Edits to a minibinder against a PqqD family protein

A leucine on a loop of the target, a PqqD family protein, lay where both helices of a 64-residue minibinder met its surface. None of the structures or effects described here was tested experimentally; all were predictions from a model.

Target sequence: MVTINDNMILIRGLDVTARLAETVAELSDRAAGGVLLETLTGRYVLDSDARMAWLLIDGRRSLGQLLDGVAETSGLPLEQIRQSTYQLCERLLELGLVEVATAADVDAITSR

Starting binder: SPYSPGEAEEIERPAPPERKRYREINGVLARIEAALRRAGDPEGAAEIRRLRIEVYLEFAPYMP

Structure prediction before any mutation:
Amino acid sequence: MVTINDNMILIRGLDVTARLAETVAELSDRAAGGVLLETLTGRYVLDSDARMAWLLIDGRRSLGQLLDGVAETSGLPLEQIRQSTYQLCERLLELGLVEVATAADVDAITSR
Amino acid sequence: SPYSPGEAEEIERPAPPERKRYREINGVLARIEAALRRAGDPEGAAEIRRLRIEVYLEFAPYMP
Repeated sequence: MVTINDNMILIRGLDVTARLAETVAELSDRAAGGVLLETLTGRYVLDSDARMAWLLIDGRRSLGQLLDGVAETSGLPLEQIRQSTYQLCERLLELGLVEVATAADVDAITSR
Repeated sequence: SPYSPGEAEEIERPAPPERKRYREINGVLARIEAALRRAGDPEGAAEIRRLRIEVYLEFAPYMP
């Protein structure tokens, strides 16, 4: 189990590709407004609430900044979304869909 | 609470391999990175990982 905190930066797994649910024909109503993630070993569908966080996972912001973004997008107070967003991120880490960025990862992302 | 982020569904392995340019390029680099780590060359593996990130950023406009 990886313990995460507000200062960590997450990146998407490099073996993961993503498509918006609205571009995938004939997904269930539960998948509406979400994102389909594909790996070498499986496919995962994130719902619309999880998509808010996924779109902010790009290696360019801390988890604390990501939480601020989710609060802004959802229109909900930070304290209301904090625990569930943390649980989502921990689940994504457990599944290998995201990783904690190293300093070298961040340097590669931001050195352009 | 209206906000409850989660997975909608976990799906079995995909059908026969699809070919995507990113997946092919990244797949080769991932194997090289892993081979370097197994060979005890973590600095070489880190160089490959940096390249993988650069390739990912090239394709990022096509992936949400």

Helix 2 of the binder rested against this leucine, Leu14, while Tyr22 and Asn26 of helix 1 hydrogen-bonded to its backbone. Each mutant was compared with the parent sequence, meaning the best design up to that point.

1. R52Y replaced a helix 2 arginine that lay against target Leu14 and formed a salt bridge with target Asp15. The predicted verdict was a large loss of affinity, and the edit was dropped. Tyr52 still touched Leu14, but the salt bridge disappeared, as did the hydrogen bond from binder Asn26 to Asp15 and the packing of binder Ile53 on Leu14. A neutral ring apparently could not replace a side chain offering both a nonpolar stem and a positive tip.

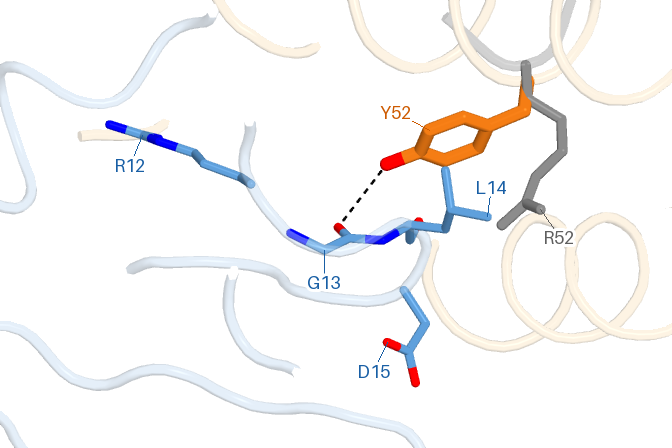
R52Y is shown with the old side chain in gray, the new one in orange, and target Arg12, Gly13, Leu14 and Asp15 in blue. Each close-up shows one of several predicted models, with close polar atoms joined by dashes; a bond that most other predictions lack is treated as absent in the text.

2. Y3W enlarged a residue in the binder's N-terminal loop that touched target Asp49, Met52, Val70, Leu76 and Ile81 and hydrogen-bonded to Thr85. The mutant was expected to keep roughly the affinity of the parent sequence, which was retained. Trp3 made no consistent contact, suggesting that the tyrosine's extensive contacts had contributed little.

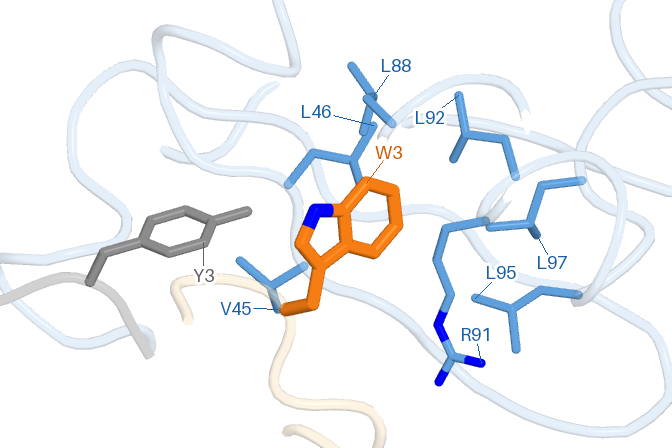
Y3W is shown near target Val45, Leu46, Leu88 and Arg91, with the old binder superimposed on the new pose.

3. P5H/L57F changed a helix 1 proline lying against target Asp49, Ala50, Ser84 and Leu88, and a helix 2 leucine that grazed target Arg60, Ala108 and Ile109. The modelled hold on the target was essentially unchanged, and neither edit was kept. The binder shifted, His5 had no stable partner, Phe57 met target Ile109, and binder Arg19 gained a hydrogen bond to target Thr17. The edits may have been individually unimportant or may have offset each other.

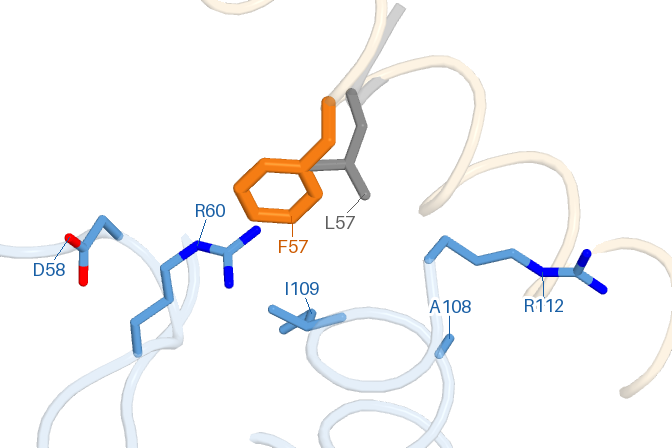
L57F is shown with target Asp58, Arg60, Ala108, Ile109 and Arg112.

4. R49D reversed the charge of a helix 2 residue that formed salt bridges with target Glu99 and Asp105. With it in place, predicted binding was far weaker than for the parent sequence, and the edit was discarded. The binder could no longer be placed reliably on the target. Repulsion between carboxylates was plausible, although losing the arginine might have been enough.

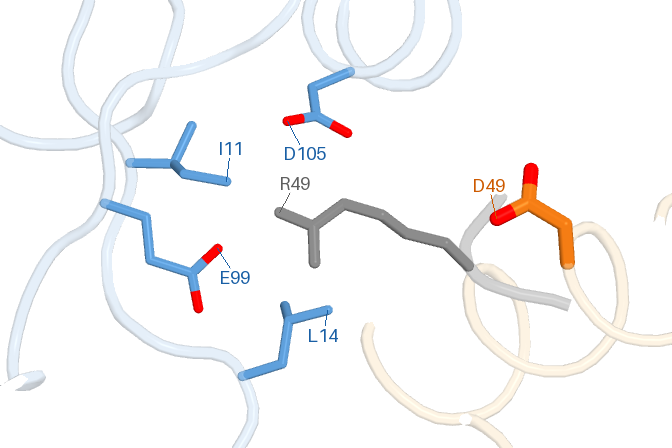
R49D is overlaid on the parent's pose beside target Ile11, Leu14, Glu99 and Asp105.

5. R49Y/P64H altered the same arginine and the binder's last residue, which nestled against target Ala18, Arg19 and Leu20 and hydrogen-bonded through its backbone to target Arg12 and Trp54. With these edits, affinity was predicted to fall sharply, so the parent sequence stayed. No dependable binding arrangement emerged, and this mutant alone could not apportion the loss between the edits.

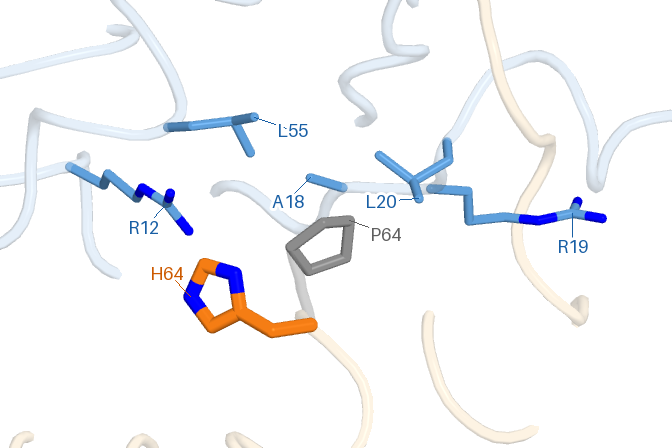
P64H is overlaid on the parent's pose beside target Arg12, Ala18, Arg19, Leu20 and Leu55.

6. R23K exchanged a helix 1 arginine that hydrogen-bonded to target Thr17 and paired with target Glu38. The binder bearing it was computed to engage the target about as tightly as the parent sequence, and was not adopted. Lys23 kept the salt bridge and leaned on Thr17 without the hydrogen bond, which therefore seemed dispensable.

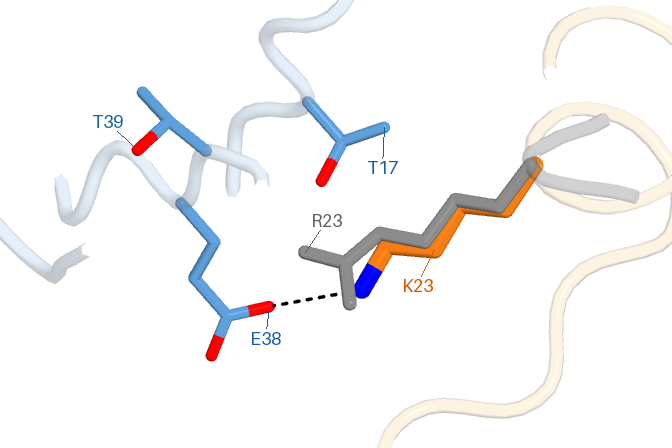
R23K is shown with target Thr17, Glu38 and Thr39.

7. R49Y, now alone, put an aromatic ring in place of the arginine paired with target Glu99 and Asp105. The computed verdict was a large loss, and Arg49 stayed. The mutant had no reliable pose. Damage here thus did not require an added negative charge, and R49Y could account for mutant 5, leaving the effect of P64H unknown.

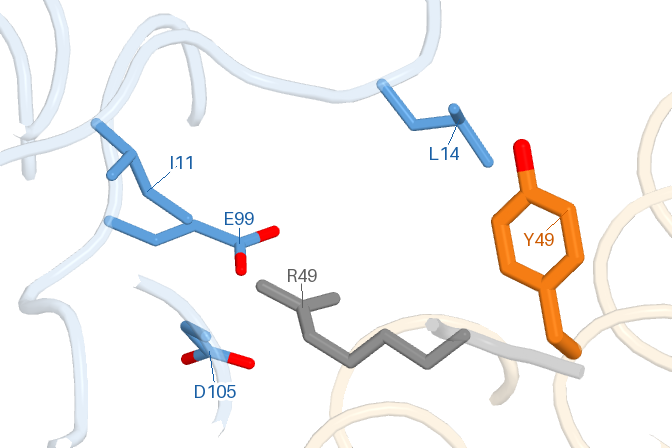
R49Y is shown with target Ile11, Leu14, Glu99 and Asp105.

8. R52F/Y56V changed helix 2 residues that both touched target Leu14, with Arg52 also bridging to target Asp15 and Tyr56 hydrogen-bonding to target Arg12. The mutant was predicted to lose much of its affinity and was set aside. Its position on the target was uncertain. As with R52Y, removing the charge was a likely cause, but the role of the smaller Val56 was not isolated.

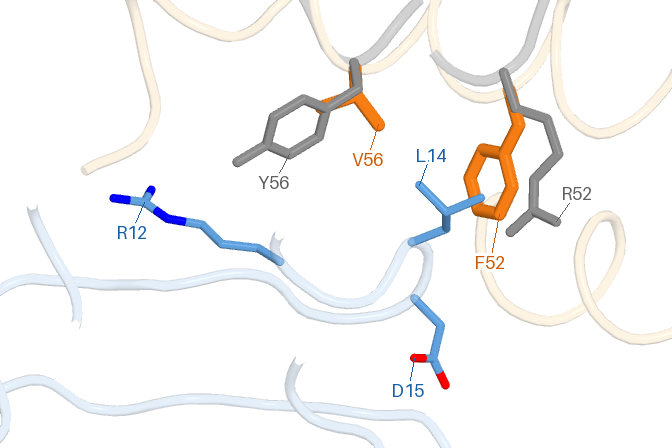
R52F/Y56V is shown with target Arg12, Leu14 and Asp15.

9. S4Q lengthened a binder loop residue whose backbone hydrogen-bonded to target Asp49. The predicted hold on the target stayed about the same, and Ser4 was retained. Gln4 made the same bond, as suited a main-chain interaction. Binder Arg23 lost its salt bridge to target Glu38 without evident cost.

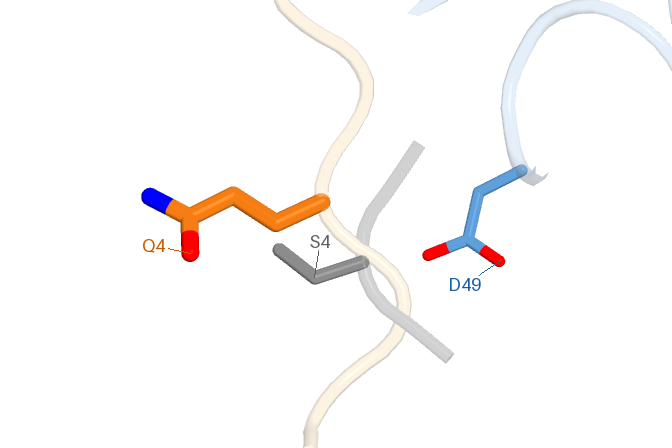
S4Q is shown with target Asp49.

10. A8E added a charge early in helix 1, where alanine had touched target Val45 and shared a backbone hydrogen bond with it. With the edit in place, modelled binding was stronger, and the mutant became the parent sequence. The pose shifted and Glu8 had no lasting contact; binder Arg19 gained a hydrogen bond to target Thr17, while binder Arg23 lost its pairing with target Glu38. The benefit may have come from repositioning, since the glutamate had no direct partner to explain it.

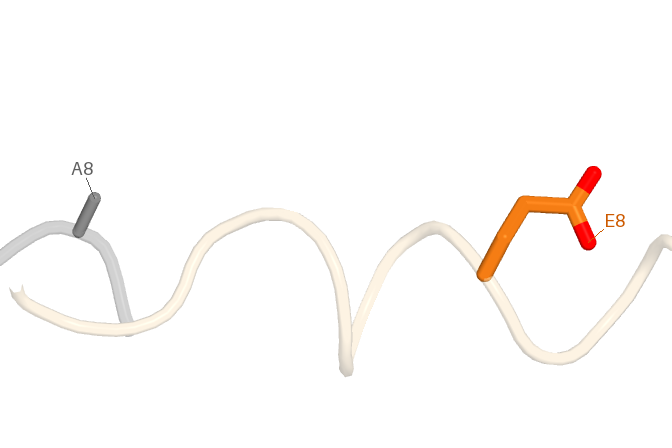
A8E is shown with the old binder superimposed on the new pose and no target residue near enough to draw.

11. E9R reversed the neighbouring charge in helix 1, at a position that now lacked any steady target contact. Affinity was expected to stay put, and the edit was not carried forward. Arg9 likewise found no partner. Binder Arg50 lost a hydrogen bond to target Ser111, which apparently mattered little.

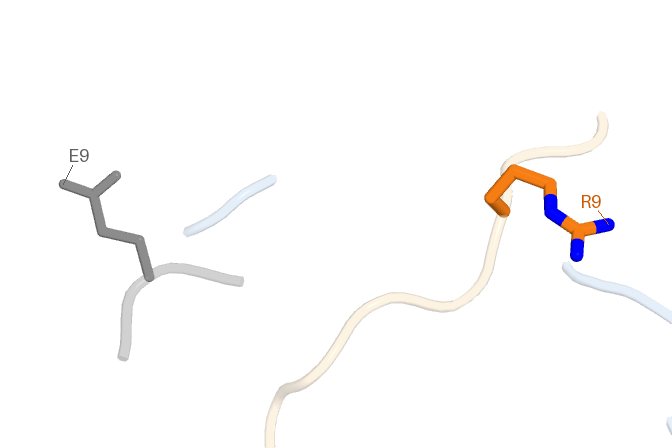
E9R is shown with the old binder superimposed on the new pose and no target residue within drawing range.

12. R50P replaced a helix 2 arginine that paired with target Asp107, rested on Ala108 and hydrogen-bonded to Ser111. The binder bearing it was predicted to engage less tightly than the parent sequence and was rejected. Pro50 only brushed Ala108. Binder Arg49 gained packing against target Asp105, but binder Arg19 lost its polar links to target Thr17 and Glu38. Lost contacts were one possible cause; another was strain from proline, which lacks the amide hydrogen used within a helix.

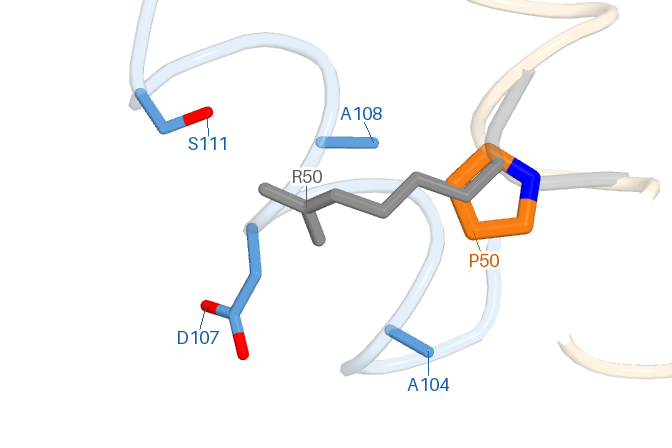
R50P is shown with target Ala104, Asp107, Ala108 and Ser111.

13. R49Q substituted a neutral, polar side chain for the arginine bridging target Glu99 and Asp105. The predicted verdict was a large loss, and the parent sequence stood. No trustworthy pose was found. Since aspartate, tyrosine and glutamine all fared badly, this acidic patch probably required a long, positively charged partner.

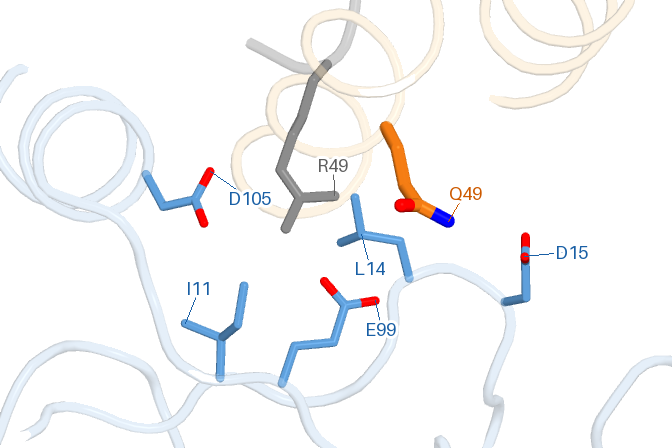
R49Q is overlaid on the parent's pose beside target Ile11, Leu14, Asp15, Glu99 and Asp105.

14. P16A replaced a helix 1 proline that made no consistent target contact. The mutant was predicted to gain affinity and became the parent sequence, with A8E retained. Ala16 also stayed off the target. Binder Met63 gained contact with target Ala18, while binder Arg19 lost its interactions with target Thr17 and Glu38. These changes did not readily explain the gain, which may have reflected alanine's greater preference for a helix.

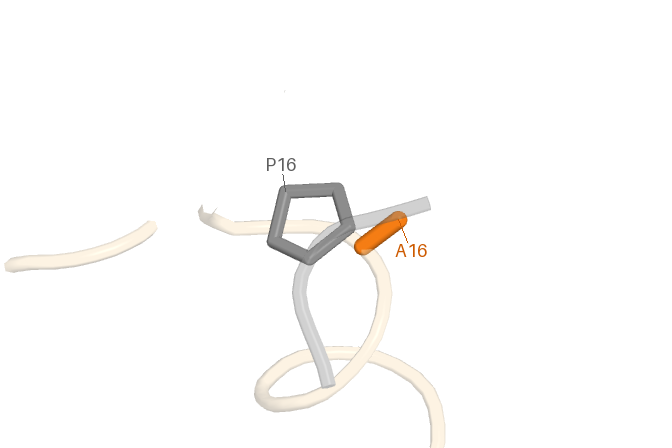
P16A is shown with no target residue near enough to draw.

15. E8A/P14K restored the original alanine and replaced another helix 1 proline; neither outgoing residue had a steady target partner. The modelled hold on the target tightened, and both edits were kept. Ala8 met target Glu22, while Lys14 made no lasting contact. Binder Ser1 hydrogen-bonded to Glu22, and binder Tyr3 and Arg19 settled against target Leu20 and Thr17, respectively. A more regular helix or removal of a negative charge near Glu22 could have helped, but the edits were not separated.

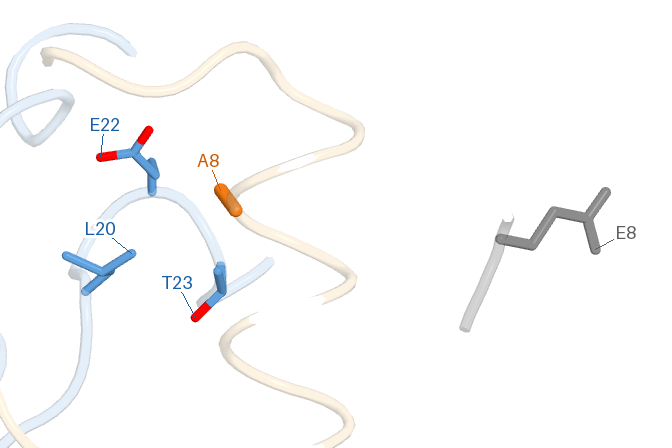
E8A is shown near target Leu20, Glu22 and Thr23, with the old binder superimposed on the new pose.

16. R50A shortened the helix 2 arginine that paired with target Asp107 and lay against Ala108. With it in place, predicted binding was about the same as for the parent sequence, which was retained. Ala50 scarcely reached Ala108, and binder Ile53 gained contact with target Ile109. The salt bridge thus appeared expendable, pointing to backbone strain as the likelier problem with R50P, although the parent sequences differed.

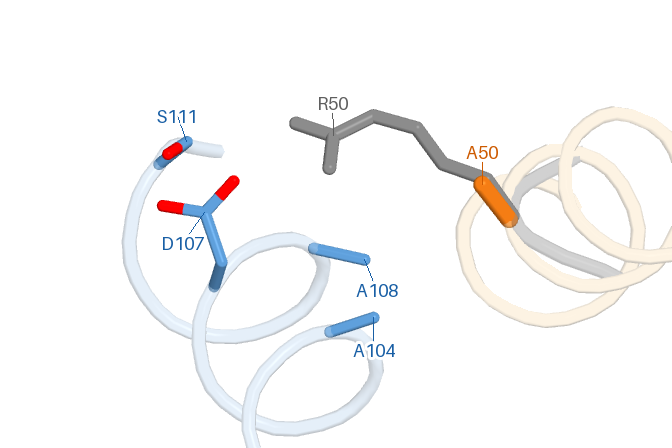
R50A is shown with target Ala104, Asp107, Ala108 and Ser111.

The best design overall was mutant 15, which had a confidently modelled interface and was predicted to bind far better than the starting binder. Because position 8 had reverted, it differed from the start only by P14K/P16A.

Final binder: SPYSPGEAEEIERKAAPERKRYREINGVLARIEAALRRAGDPEGAAEIRRLRIEVYLEFAPYMP

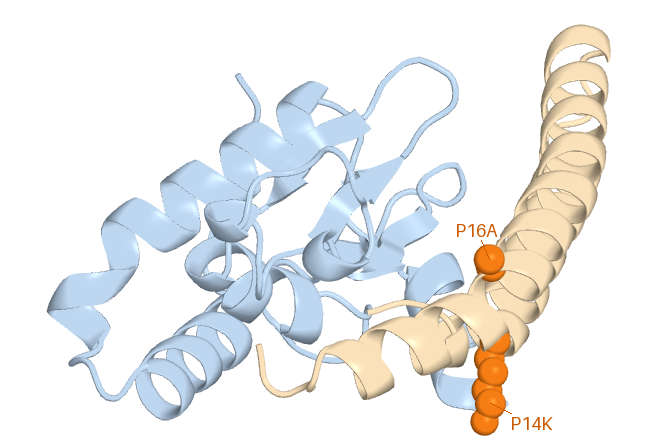
The final complex is shown with the target in pale blue, the binder in pale orange and the P14K/P16A side chains as orange spheres.

The predictions favored a binder anchored by helix 2, with arginine at position 49 facing target Glu99 and Asp105, and arginine at position 52 lying across target Leu14 to reach Asp15. Around Leu14, the best design also kept the binder's nonpolar Ile53, aromatic Tyr56 and hydrogen-bonding Tyr22 and Asn26, while its Pro64 sat against target Ala18, Arg19, Leu20 and Val35. None of these supporting residues was edited alone, so their individual importance remained open. Binder position 23 accepted lysine, position 50 accepted alanine, and the initial N-terminal contacts appeared replaceable.

In helix 1, the predictions favored helix-forming residues over proline at position 16 and, together with Ala8, at position 14, although neither 14 nor 16 steadily touched the target. They argued against proline at position 50 and, most strongly, against removing the positive charge at position 49 or 52.